The target is the competence protein ComEA from Halomonadaceae, a member of a family that binds DNA during bacterial transformation. The site is largely helical, with a glycine-containing loop between two helices, and the binder is an antibody Fv.

Target sequence: MSTYLLSPLLAVLLTLAQPATALEPEPIDVNTATIEQLVHLPGIGPAKAQAIIAEREANGPFLDAMDLTRTEGIGAATVSLLEQHLSF

Starting design: VH: EVQLVESGGGLVKPGGSLRLSCAASGFTFSSHWMHWVRQTPEKRLEWVATISRGGGRGYFPDSVKGRFTISRDNAKNSLYLQMNSLRAEDTAVYYCARLIFYPLSPYDYPYDVWGQGTTVTVSS VL: DIVMTQTPLSLSVTPGQPASISCKSSQRLLDGNGVTGLNWYLQKPGQSPQLLIYYVSNRASGVPDRFSGSGSGTDFTLKISRVEAEDVGVYYCMQMFLLPFTFGGGTKVEIK

This is the structural model for those sequences.
């Protein structure tokens, strides 16, 4: 009786107590980010994170979000998902 | 009602300039990438410009790069295309569009929005 | 640039009969997240283009189910199971995978 009555109420209270602004992490600078930072981006797994780093090392820093499409496996659809999470 | 309305088209001589405007209503304009697409007299459709949500970066094909500039004013729900050094091949109907980009994005809807178009004629 | 090649250039169709339009891209359109940036548009006479199909096979809002899209890799098809008078116009495919975004040359559909 007590455990499931407390869990839903506690979860609601914690959600209401947390400011929405704490849920927005700072943009990731794709030109300096590590593999660990890159894999947290939506649609970016380990292989694409490595490809991003390899591309910026071989061909220079990315100028803007669409410049990421130089990277194999990254198209305009992925960029449209990512761009709000990036800096350059 | 979701709507895009273009204006600013007209007749201009080669080498001239025009500024197109697009007024958006009925949706959260600032949440969307915006585009210009033109249709030539031969009925070919050509992508002309794209701008990010915040207006920080414009993208263009080589055919207009360096001559055209895209901008937006999110407070006024307005999109702009500045066209300089116009050529005969720029003659077209110019459409303002909100296009589907990625189906899992919280900002993409299962439909496009296109304006009615504004006609640009570049002729001596 | 990704070249989009449509065939046929025109179709003349008896009402109620099926129609099929091919669109071929000069390279694969697969984004790394498993989506394929291939859309289909209809431009009816005197109107702006309207989206029919997005990402290969998804019908846009309000599009009748007689329209269907399919394909993968570089080969894509739009089918109309039974052509109606209101389906007259020019059909375009478009890729939105890589800049510059590009359209096919169009397929004019007429009623005979």
């Amino acid at each position: 009786m007590s455990t499931y009555l407390l869990s839903p109420l506690l979860a609601v209270l914690l959600t209401l107590a947390q400011p929405a602004t704490a849920l927005e992490p700072e943009p990731i600078d794709v030109n300096t980010a590590t593999i660990e930072q890159l894999v947290h981006l939506p649609g970016i797994g380990p292989a694409k994170a490595q490809a991003i780093i390899a591309e910026r090392e071989a061909n220079g820093p990315f100028l803007d979000a669409m410049d990421l499409t130089r990277t194999e496996g990254i198209g305009a659809a992925t960029v449209s998902l990512l761009e709000q999470h990036l800096s350059f | 009602e979701v709507q895009l309305v273009e204006s600013g088209g007209g007749l201009v001589k080669p080498g001239g300039s025009l500024r197109l405007s697009c007024a958006a209503s009925g949706f959260t304009f600032s949440s969307h990438w915006m585009h210009w697409v033109r249709q030539t007299p031969e009925k070919r459709l050509e992508w002309v410009a794209t701008i990010s949500r915040g207006g920080g970066r414009g993208y263009f094909p080589d055919s207009v790069k360096g001559r055209f500039t895209i901008s937006r004013d999110n407070a006024k729900n307005s999109l702009y295309l500045q066209m300089n050094s116009l050529r005969a091949e720029d003659t077209a109907v110019y459409y303002c569009a909100r296009l589907i980009f990625y189906p899992l994005s919280p900002y993409d809807y299962p439909y496009d929005v296109w304006g009615q178009g504004t006609t640009v004629t570049v002729s001596s | 640039d990704i070249v989009m090649t449509q065939t046929p250039l025109s179709l003349s169709v008896t009402p109620g009969q099926p129609a099929s339009i091919s669109c071929k891209s000069s390279q694969r359109l697969l984004d790394g997240n498993g989506v394929t940036g291939l859309n289909w548009y209809l431009q009816k006479p005197g109107q702006s283009p309207q989206l029919l199909i997005y990402y290969v096979s998804n019908r846009a809002s309000g599009v009748p189910d007689r329209f269907s899209g399919s394909g993968s890799g570089t080969d894509f098809t739009l089918k109309i199971s039974r052509v109606e008078a209101e389906d007259v116009g020019v059909y375009y495919c478009m890729q939105m995978f890589l800049l510059p975004f590009t359209f096919g040359g169009g397929t004019k559909v007429e009623i005979k």

All structures and binding changes here are computed predictions, not laboratory observations. Numbering is sequential along each chain. Binder residues are marked VH or VL, and unmarked residues belong to the target. Each mutant is built on and compared with the reference, the best design so far.

## VL position 98

What does VL p.Leu98Glu do in CDR-L3? Predicted affinity decreases sharply. The leucine rests against Thr69, whereas the mutant cannot be placed reliably on the target. Burying a charge at this contact is probably costly, and leucine stays.

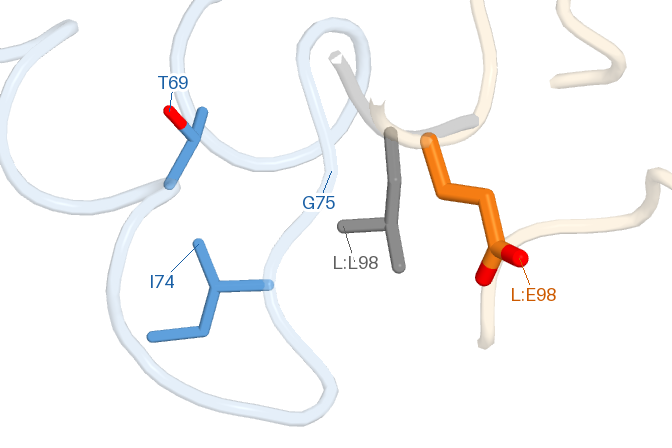
VL p.Leu98Glu near Thr69, with the old side chain gray, the new one orange and target residues blue. The close-ups each come from a single predicted structure, whose polar contacts are dashed; the text goes by what most predictions agree on, which may be fewer bonds.

## VL position 99

How does the neighbouring swap VL p.Leu99Tyr fare? The modelled interaction gets weaker, so it is dropped. Leucine makes a nonpolar contact with Met66. Tyrosine may be too bulky there, though the mutant yields no dependable structure to check.

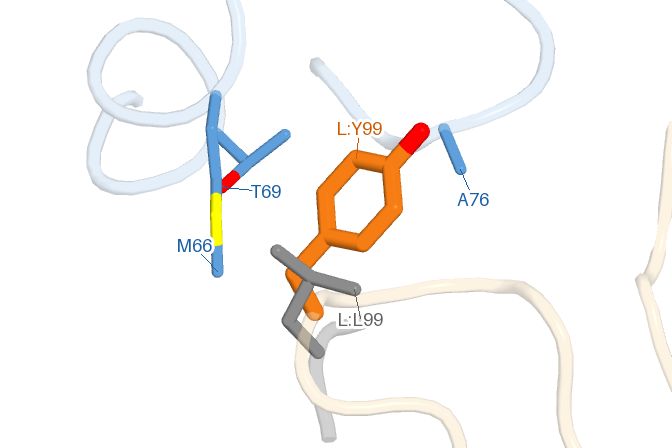
VL p.Leu99Tyr with Met66, Thr69 and Ala76.

## VH position 101

What follows from VH p.Phe101Val in CDR-H3? Predicted affinity is about the same. The ring lies against Met66 and Ser80, while valine touches Ala76 and Ser80. A smaller hydrophobic group apparently serves as well, and the reference keeps phenylalanine.

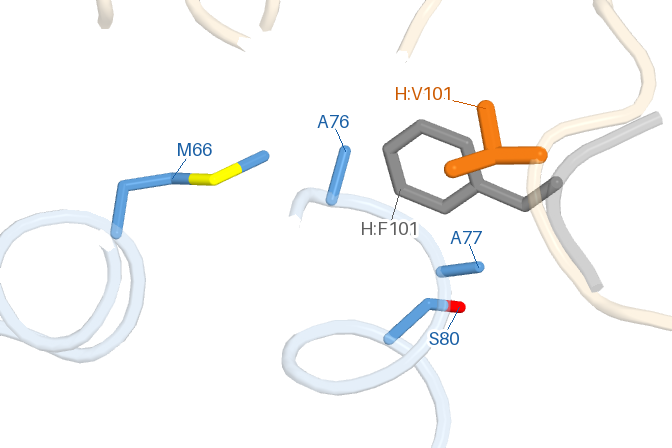
VH p.Phe101Val with Met66, Ala76 and Ser80.

## VH positions 33 and 102

What happens when VH p.Trp33His accompanies VH p.Tyr102Ile? The pair is predicted to destabilize the complex greatly and is discarded. In the reference, the CDR-H1 tryptophan covers Met66 and Glu83, and the CDR-H3 tyrosine meets Leu81. Smaller side chains may lose that packing, but the mutant's placement is uncertain and neither swap can be blamed alone.

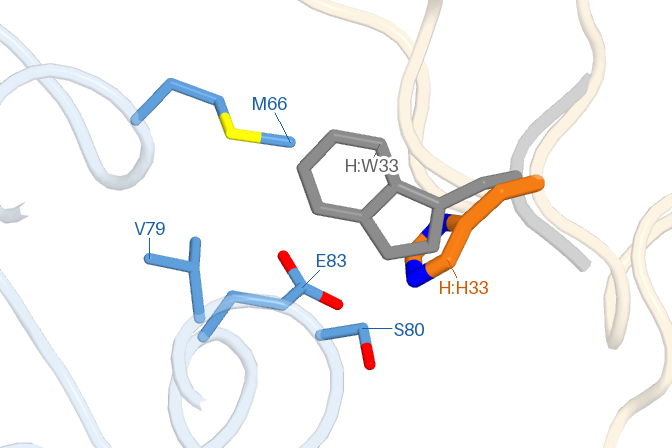
VH p.Trp33His, overlaid on the reference pose, with Met66 and Glu83.

## VH position 102 and VL position 31

How do VH p.Tyr102Trp and VL p.Asp31Asn behave together? The mutant is predicted to bind far more weakly, and neither swap is kept. VH Tyr102 touches Leu81, while VL Asp31 in CDR-L1 hydrogen-bonds to the backbone of Gly75, Ala77 and Thr78 and to the Thr78 side chain. A negative charge suits the start of a helix like this one. Without a trustworthy mutant structure, lost charge and added bulk both remain possible causes.

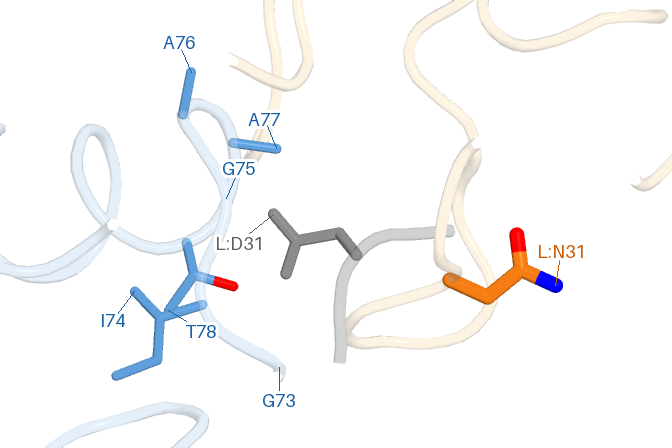
VL p.Asp31Asn, overlaid on the reference pose, with Gly75, Ala77 and Thr78.

## VL position 97

What is the effect of VL p.Phe97Ser in CDR-L3? It is expected to reduce affinity severely, so the reference stands. Phenylalanine lies over Gly75 and shares a backbone hydrogen bond with Ala76, while the mutant finds no clear binding mode. Glycine leaves a surface that a flat ring can cover, and serine is probably too small.

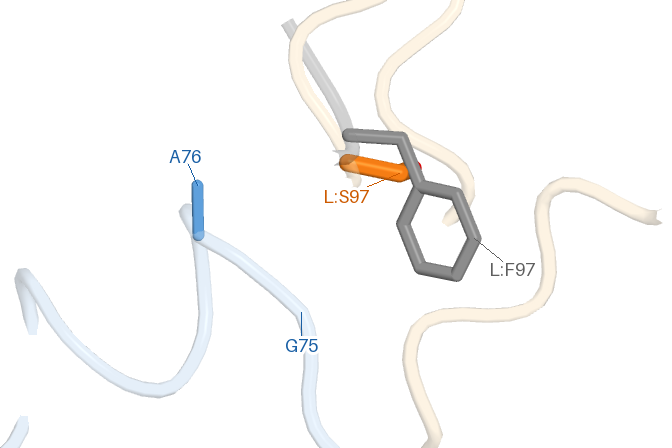
VL p.Phe97Ser with Gly75 and Ala76.

## VL position 32

What does VL p.Gly32Ser do in CDR-L1? The modelled interaction gets stronger, and this mutant becomes the reference. Glycine bonds through its backbone to Lys48 and Gly73. Serine keeps the Gly73 bond, leans against Lys48 and hydrogen-bonds to Thr78. Nearby, VL Asp31 gains contact with Ala77, and VL Asn33 now bonds to Thr78 through its backbone instead of its side chain. The small polar addition seems to improve the loop's fit.

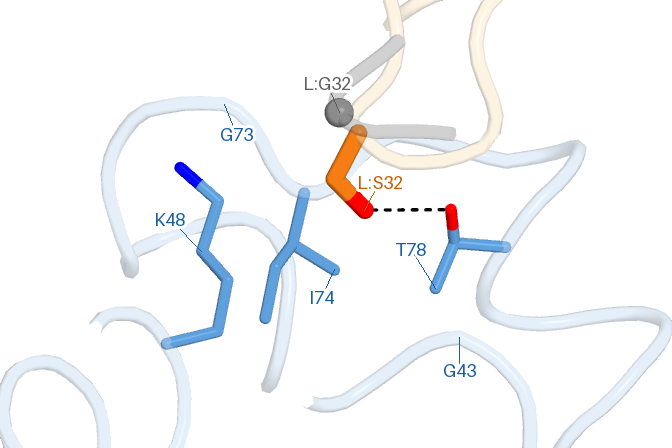
VL p.Gly32Ser with Lys48, Gly73 and Thr78.

## VH position 52 and VL position 96

What comes of pairing VH p.Ser52Arg with VL p.Met96Ser? Predicted affinity decreases steeply, and both are set aside. The original CDR-H2 serine only grazes Glu83, as the CDR-L3 methionine does Ala76. Such faint contacts do not explain the loss, and the mutant has no reliable pose.

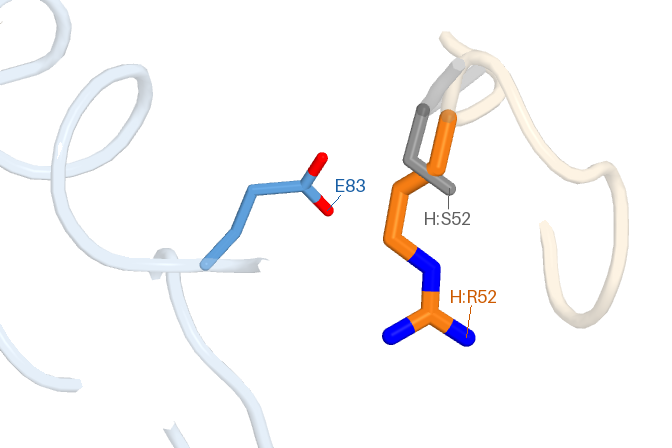
VH p.Ser52Arg, overlaid on the reference pose, with Glu83.

## VL positions 32 and 97

How do VL p.Ser32Asp and VL p.Phe97Tyr fare? Together they are predicted to stabilize the complex, and both enter the reference. Aspartate forms a salt bridge with Lys48 and retains the Gly73 backbone bond. It gives up serine's bond to Thr78, which the VL Asn33 side chain regains, while VL Asp31 loses its Ala77 contacts and its packing against Thr78. Tyrosine preserves the contacts with Gly75 and Ala76, though not one with Gly73. The charge pair is a plausible contributor, but neither swap is tested alone.

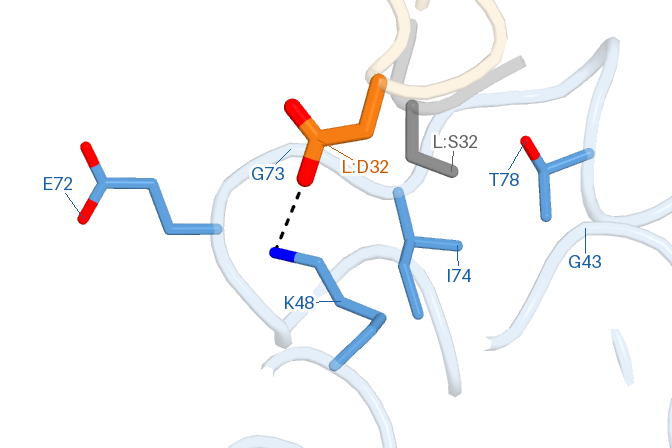
VL p.Ser32Asp with Lys48, Gly73 and Thr78.

## VH position 52

What happens with VH p.Ser52Leu? Predicted affinity increases, and the swap is carried forward. Where serine hardly reaches Glu83, leucine settles against it. VH Trp33 and the backbone of VH Arg53 gain hydrogen bonds to Glu83, and VH Trp33 also reaches Ala76, although VH Arg57 and VH Tyr102 lose packing with Asp64 and Ser80, respectively. Leucine may fill a gap beside the glutamate's carbon chain and help position it.

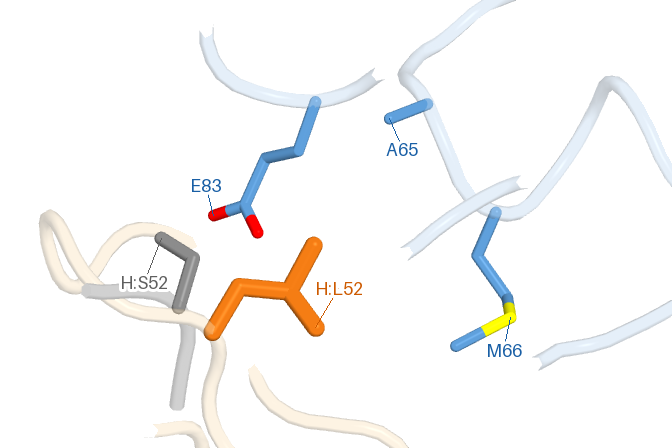
VH p.Ser52Leu with Ala65, Met66 and Glu83.

## VL position 98 again

How does VL p.Leu98Glu behave in this newer reference? The modelled interaction again gets much weaker, and leucine remains. Its contact with Thr69 disappears, and glutamate finds no lasting partner. The same result in two backgrounds suggests that this spot suits a nonpolar group better than an acid.

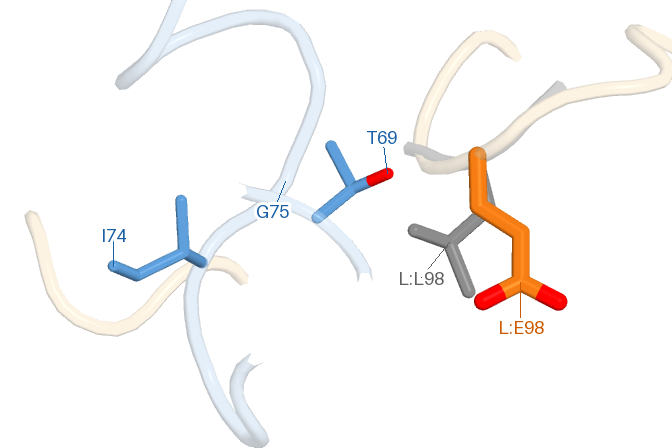
VL p.Leu98Glu with Thr69, Ile74 and Gly75.

## VH position 52 again

What does VH p.Leu52Val change? The mutant is predicted to bind more weakly and is not kept. Valine still touches Glu83, but the VH Arg53 backbone bond to that residue is lost, along with the contact between VH Trp33 and Ala76. A bond gained from VH Tyr59 to the Met66 backbone apparently cannot compensate. Leucine's longer reach seems to matter.

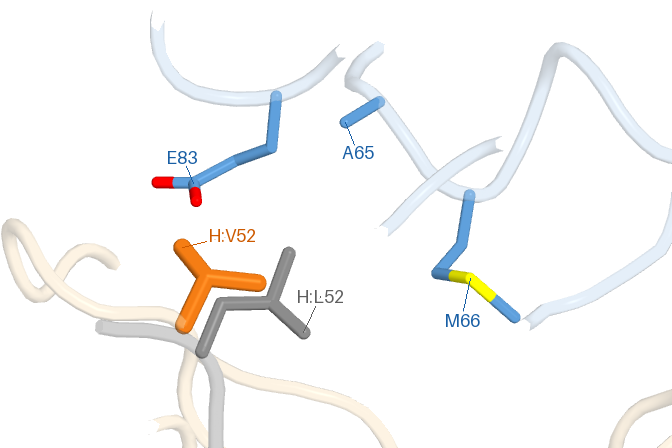
VH p.Leu52Val with Ala65, Met66 and Glu83.

## VH position 101 and VL position 33

What results from VH p.Phe101Trp plus VL p.Asn33Tyr? The combination is expected to reduce affinity, leaving the reference unchanged. Tryptophan touches Ala76 and Ser80 just as phenylalanine does. In CDR-L1, tyrosine trades asparagine's hydrogen bond with Thr78 for contacts with Gly43 and Leu81. That trade may be unfavorable, but the larger VH ring could also contribute.

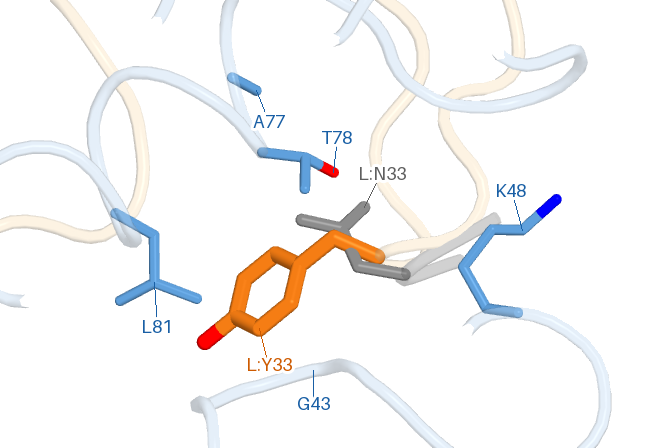
VL p.Asn33Tyr with Gly43, Thr78 and Leu81.

## VH position 59

How does VH p.Tyr59Leu fare in CDR-H2? It is predicted to destabilize the complex, so tyrosine stays. Tyrosine lies against Asp64 and Met66 and hydrogen-bonds to Asp64. Leucine keeps only the Met66 contact, and VH Trp33 loses touch with Ala76. This mixed patch probably benefits from both ring and hydroxyl.

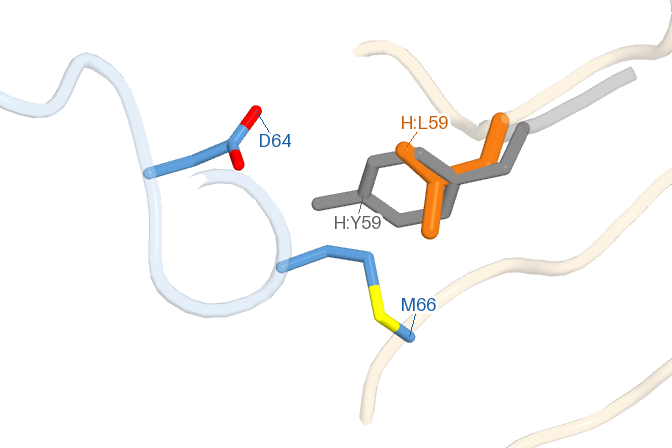
VH p.Tyr59Leu with Asp64 and Met66.

## VL position 99 again

What is the effect of VL p.Leu99Ile? The modelled interaction is essentially unchanged, and the reference retains leucine. Both isomers sit against Met66. Taken with the earlier tyrosine mutant, this suggests a preference for a medium-sized aliphatic side chain.

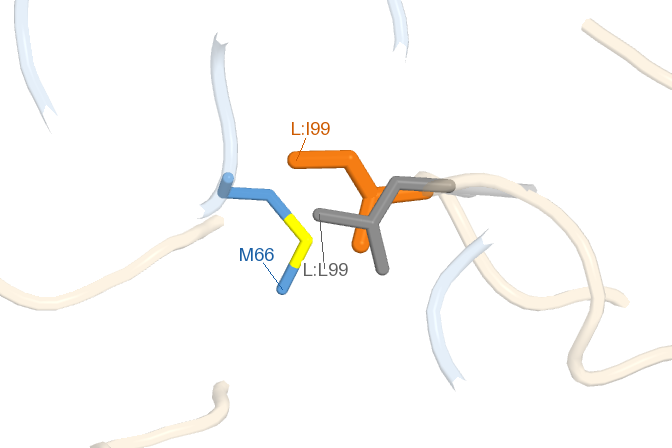
VL p.Leu99Ile with Met66.

## VL position 31

What does VL p.Asp31Asn do alone? Predicted affinity holds roughly level, and aspartate is retained. Asparagine loses the bonds to Gly75 and Thr78 and merely brushes Gly73. VL Asp32 may compensate, exchanging its Lys48 packing and Gly73 bond for bonds to the Gly75 and Ala76 backbone. The salt bridge from VH Arg57 to Asp64 also disappears. This result casts suspicion on VH p.Tyr102Trp in the earlier pair, but that mutant lacked VL Asp32, so the question stays open.

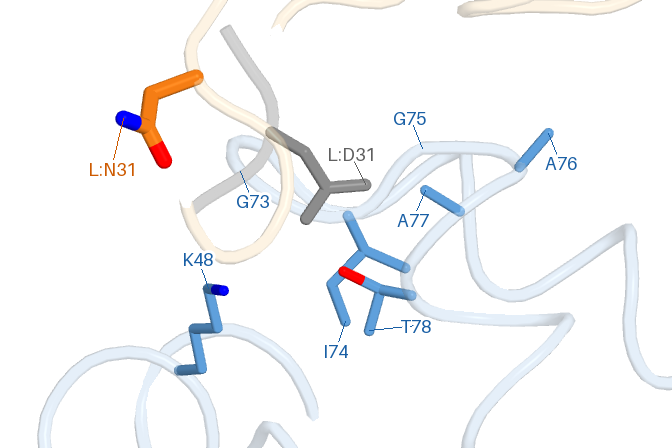
VL p.Asp31Asn with Gly73, Gly75 and Thr78.

## VL position 33

What follows from VL p.Asn33Pro? Predicted affinity decreases, and the swap is dropped. Asparagine's bond to Thr78 is gone, and proline makes no persistent contact. VL Asp31 also loses its bonds to the Gly75 and Thr78 backbone, and VL Asp32 its packing against Lys48. Proline's rigid ring may distort the loop.

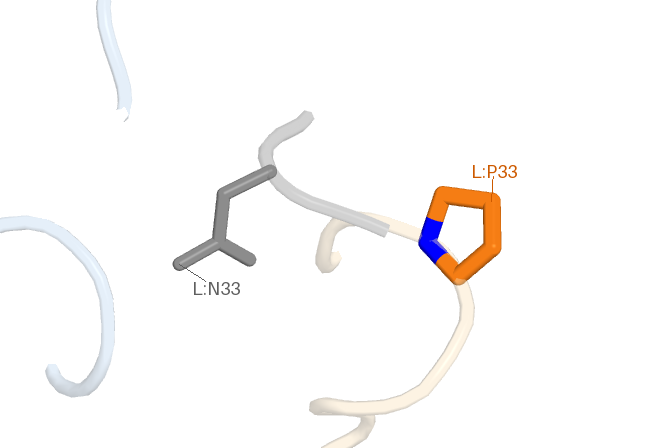
VL p.Asn33Pro, with the reference binder overlaid on the mutant's pose.

## What the target wants

The best design carries VH p.Ser52Leu, VL p.Gly32Asp and VL p.Phe97Tyr. It is predicted to bind far more tightly than the start, with a confidently modelled interface.

Final design: VH: EVQLVESGGGLVKPGGSLRLSCAASGFTFSSHWMHWVRQTPEKRLEWVATILRGGGRGYFPDSVKGRFTISRDNAKNSLYLQMNSLRAEDTAVYYCARLIFYPLSPYDYPYDVWGQGTTVTVSS VL: DIVMTQTPLSLSVTPGQPASISCKSSQRLLDDNGVTGLNWYLQKPGQSPQLLIYYVSNRASGVPDRFSGSGSGTDFTLKISRVEAEDVGVYYCMQMYLLPFTFGGGTKVEIK

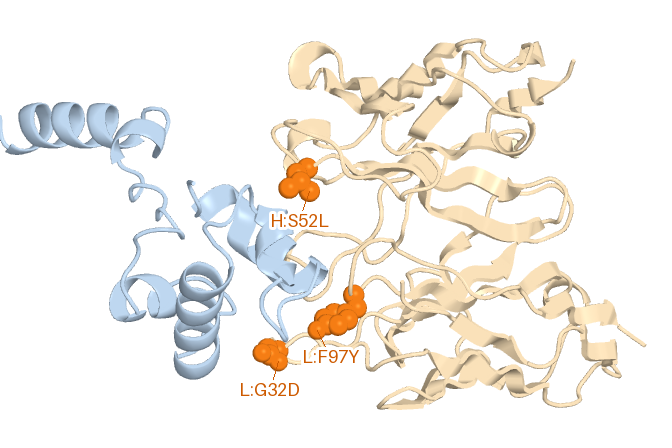
The final complex, with the target pale blue, the binder pale orange and side chains that differ from the start as orange spheres.

On VH, the predictions favor surrounding Glu83 with both packing and polar partners: a broad ring at VH Trp33, leucine rather than serine or valine at VH position 52, and a positive charge at VH Arg53. VH Tyr59 and VH Arg57 meet Asp64 with a hydrogen bond and a salt bridge, while VH position 101 accepts phenylalanine or valine.

On VL, they favor compact polar side chains at positions 31 to 33, facing Lys48 and the stretch from Gly73 to Thr78. Aspartate fits VL position 32, although its salt bridge with Lys48 is absent from the final model. VL position 97 calls for an aromatic ring over Gly75, and VL positions 98 and 99 for aliphatic groups against Thr69 and Met66.

The predictions argue against glutamate at VL position 98, serine at VL position 97, tyrosine at VL position 99, proline at VL position 33 and leucine at VH position 59.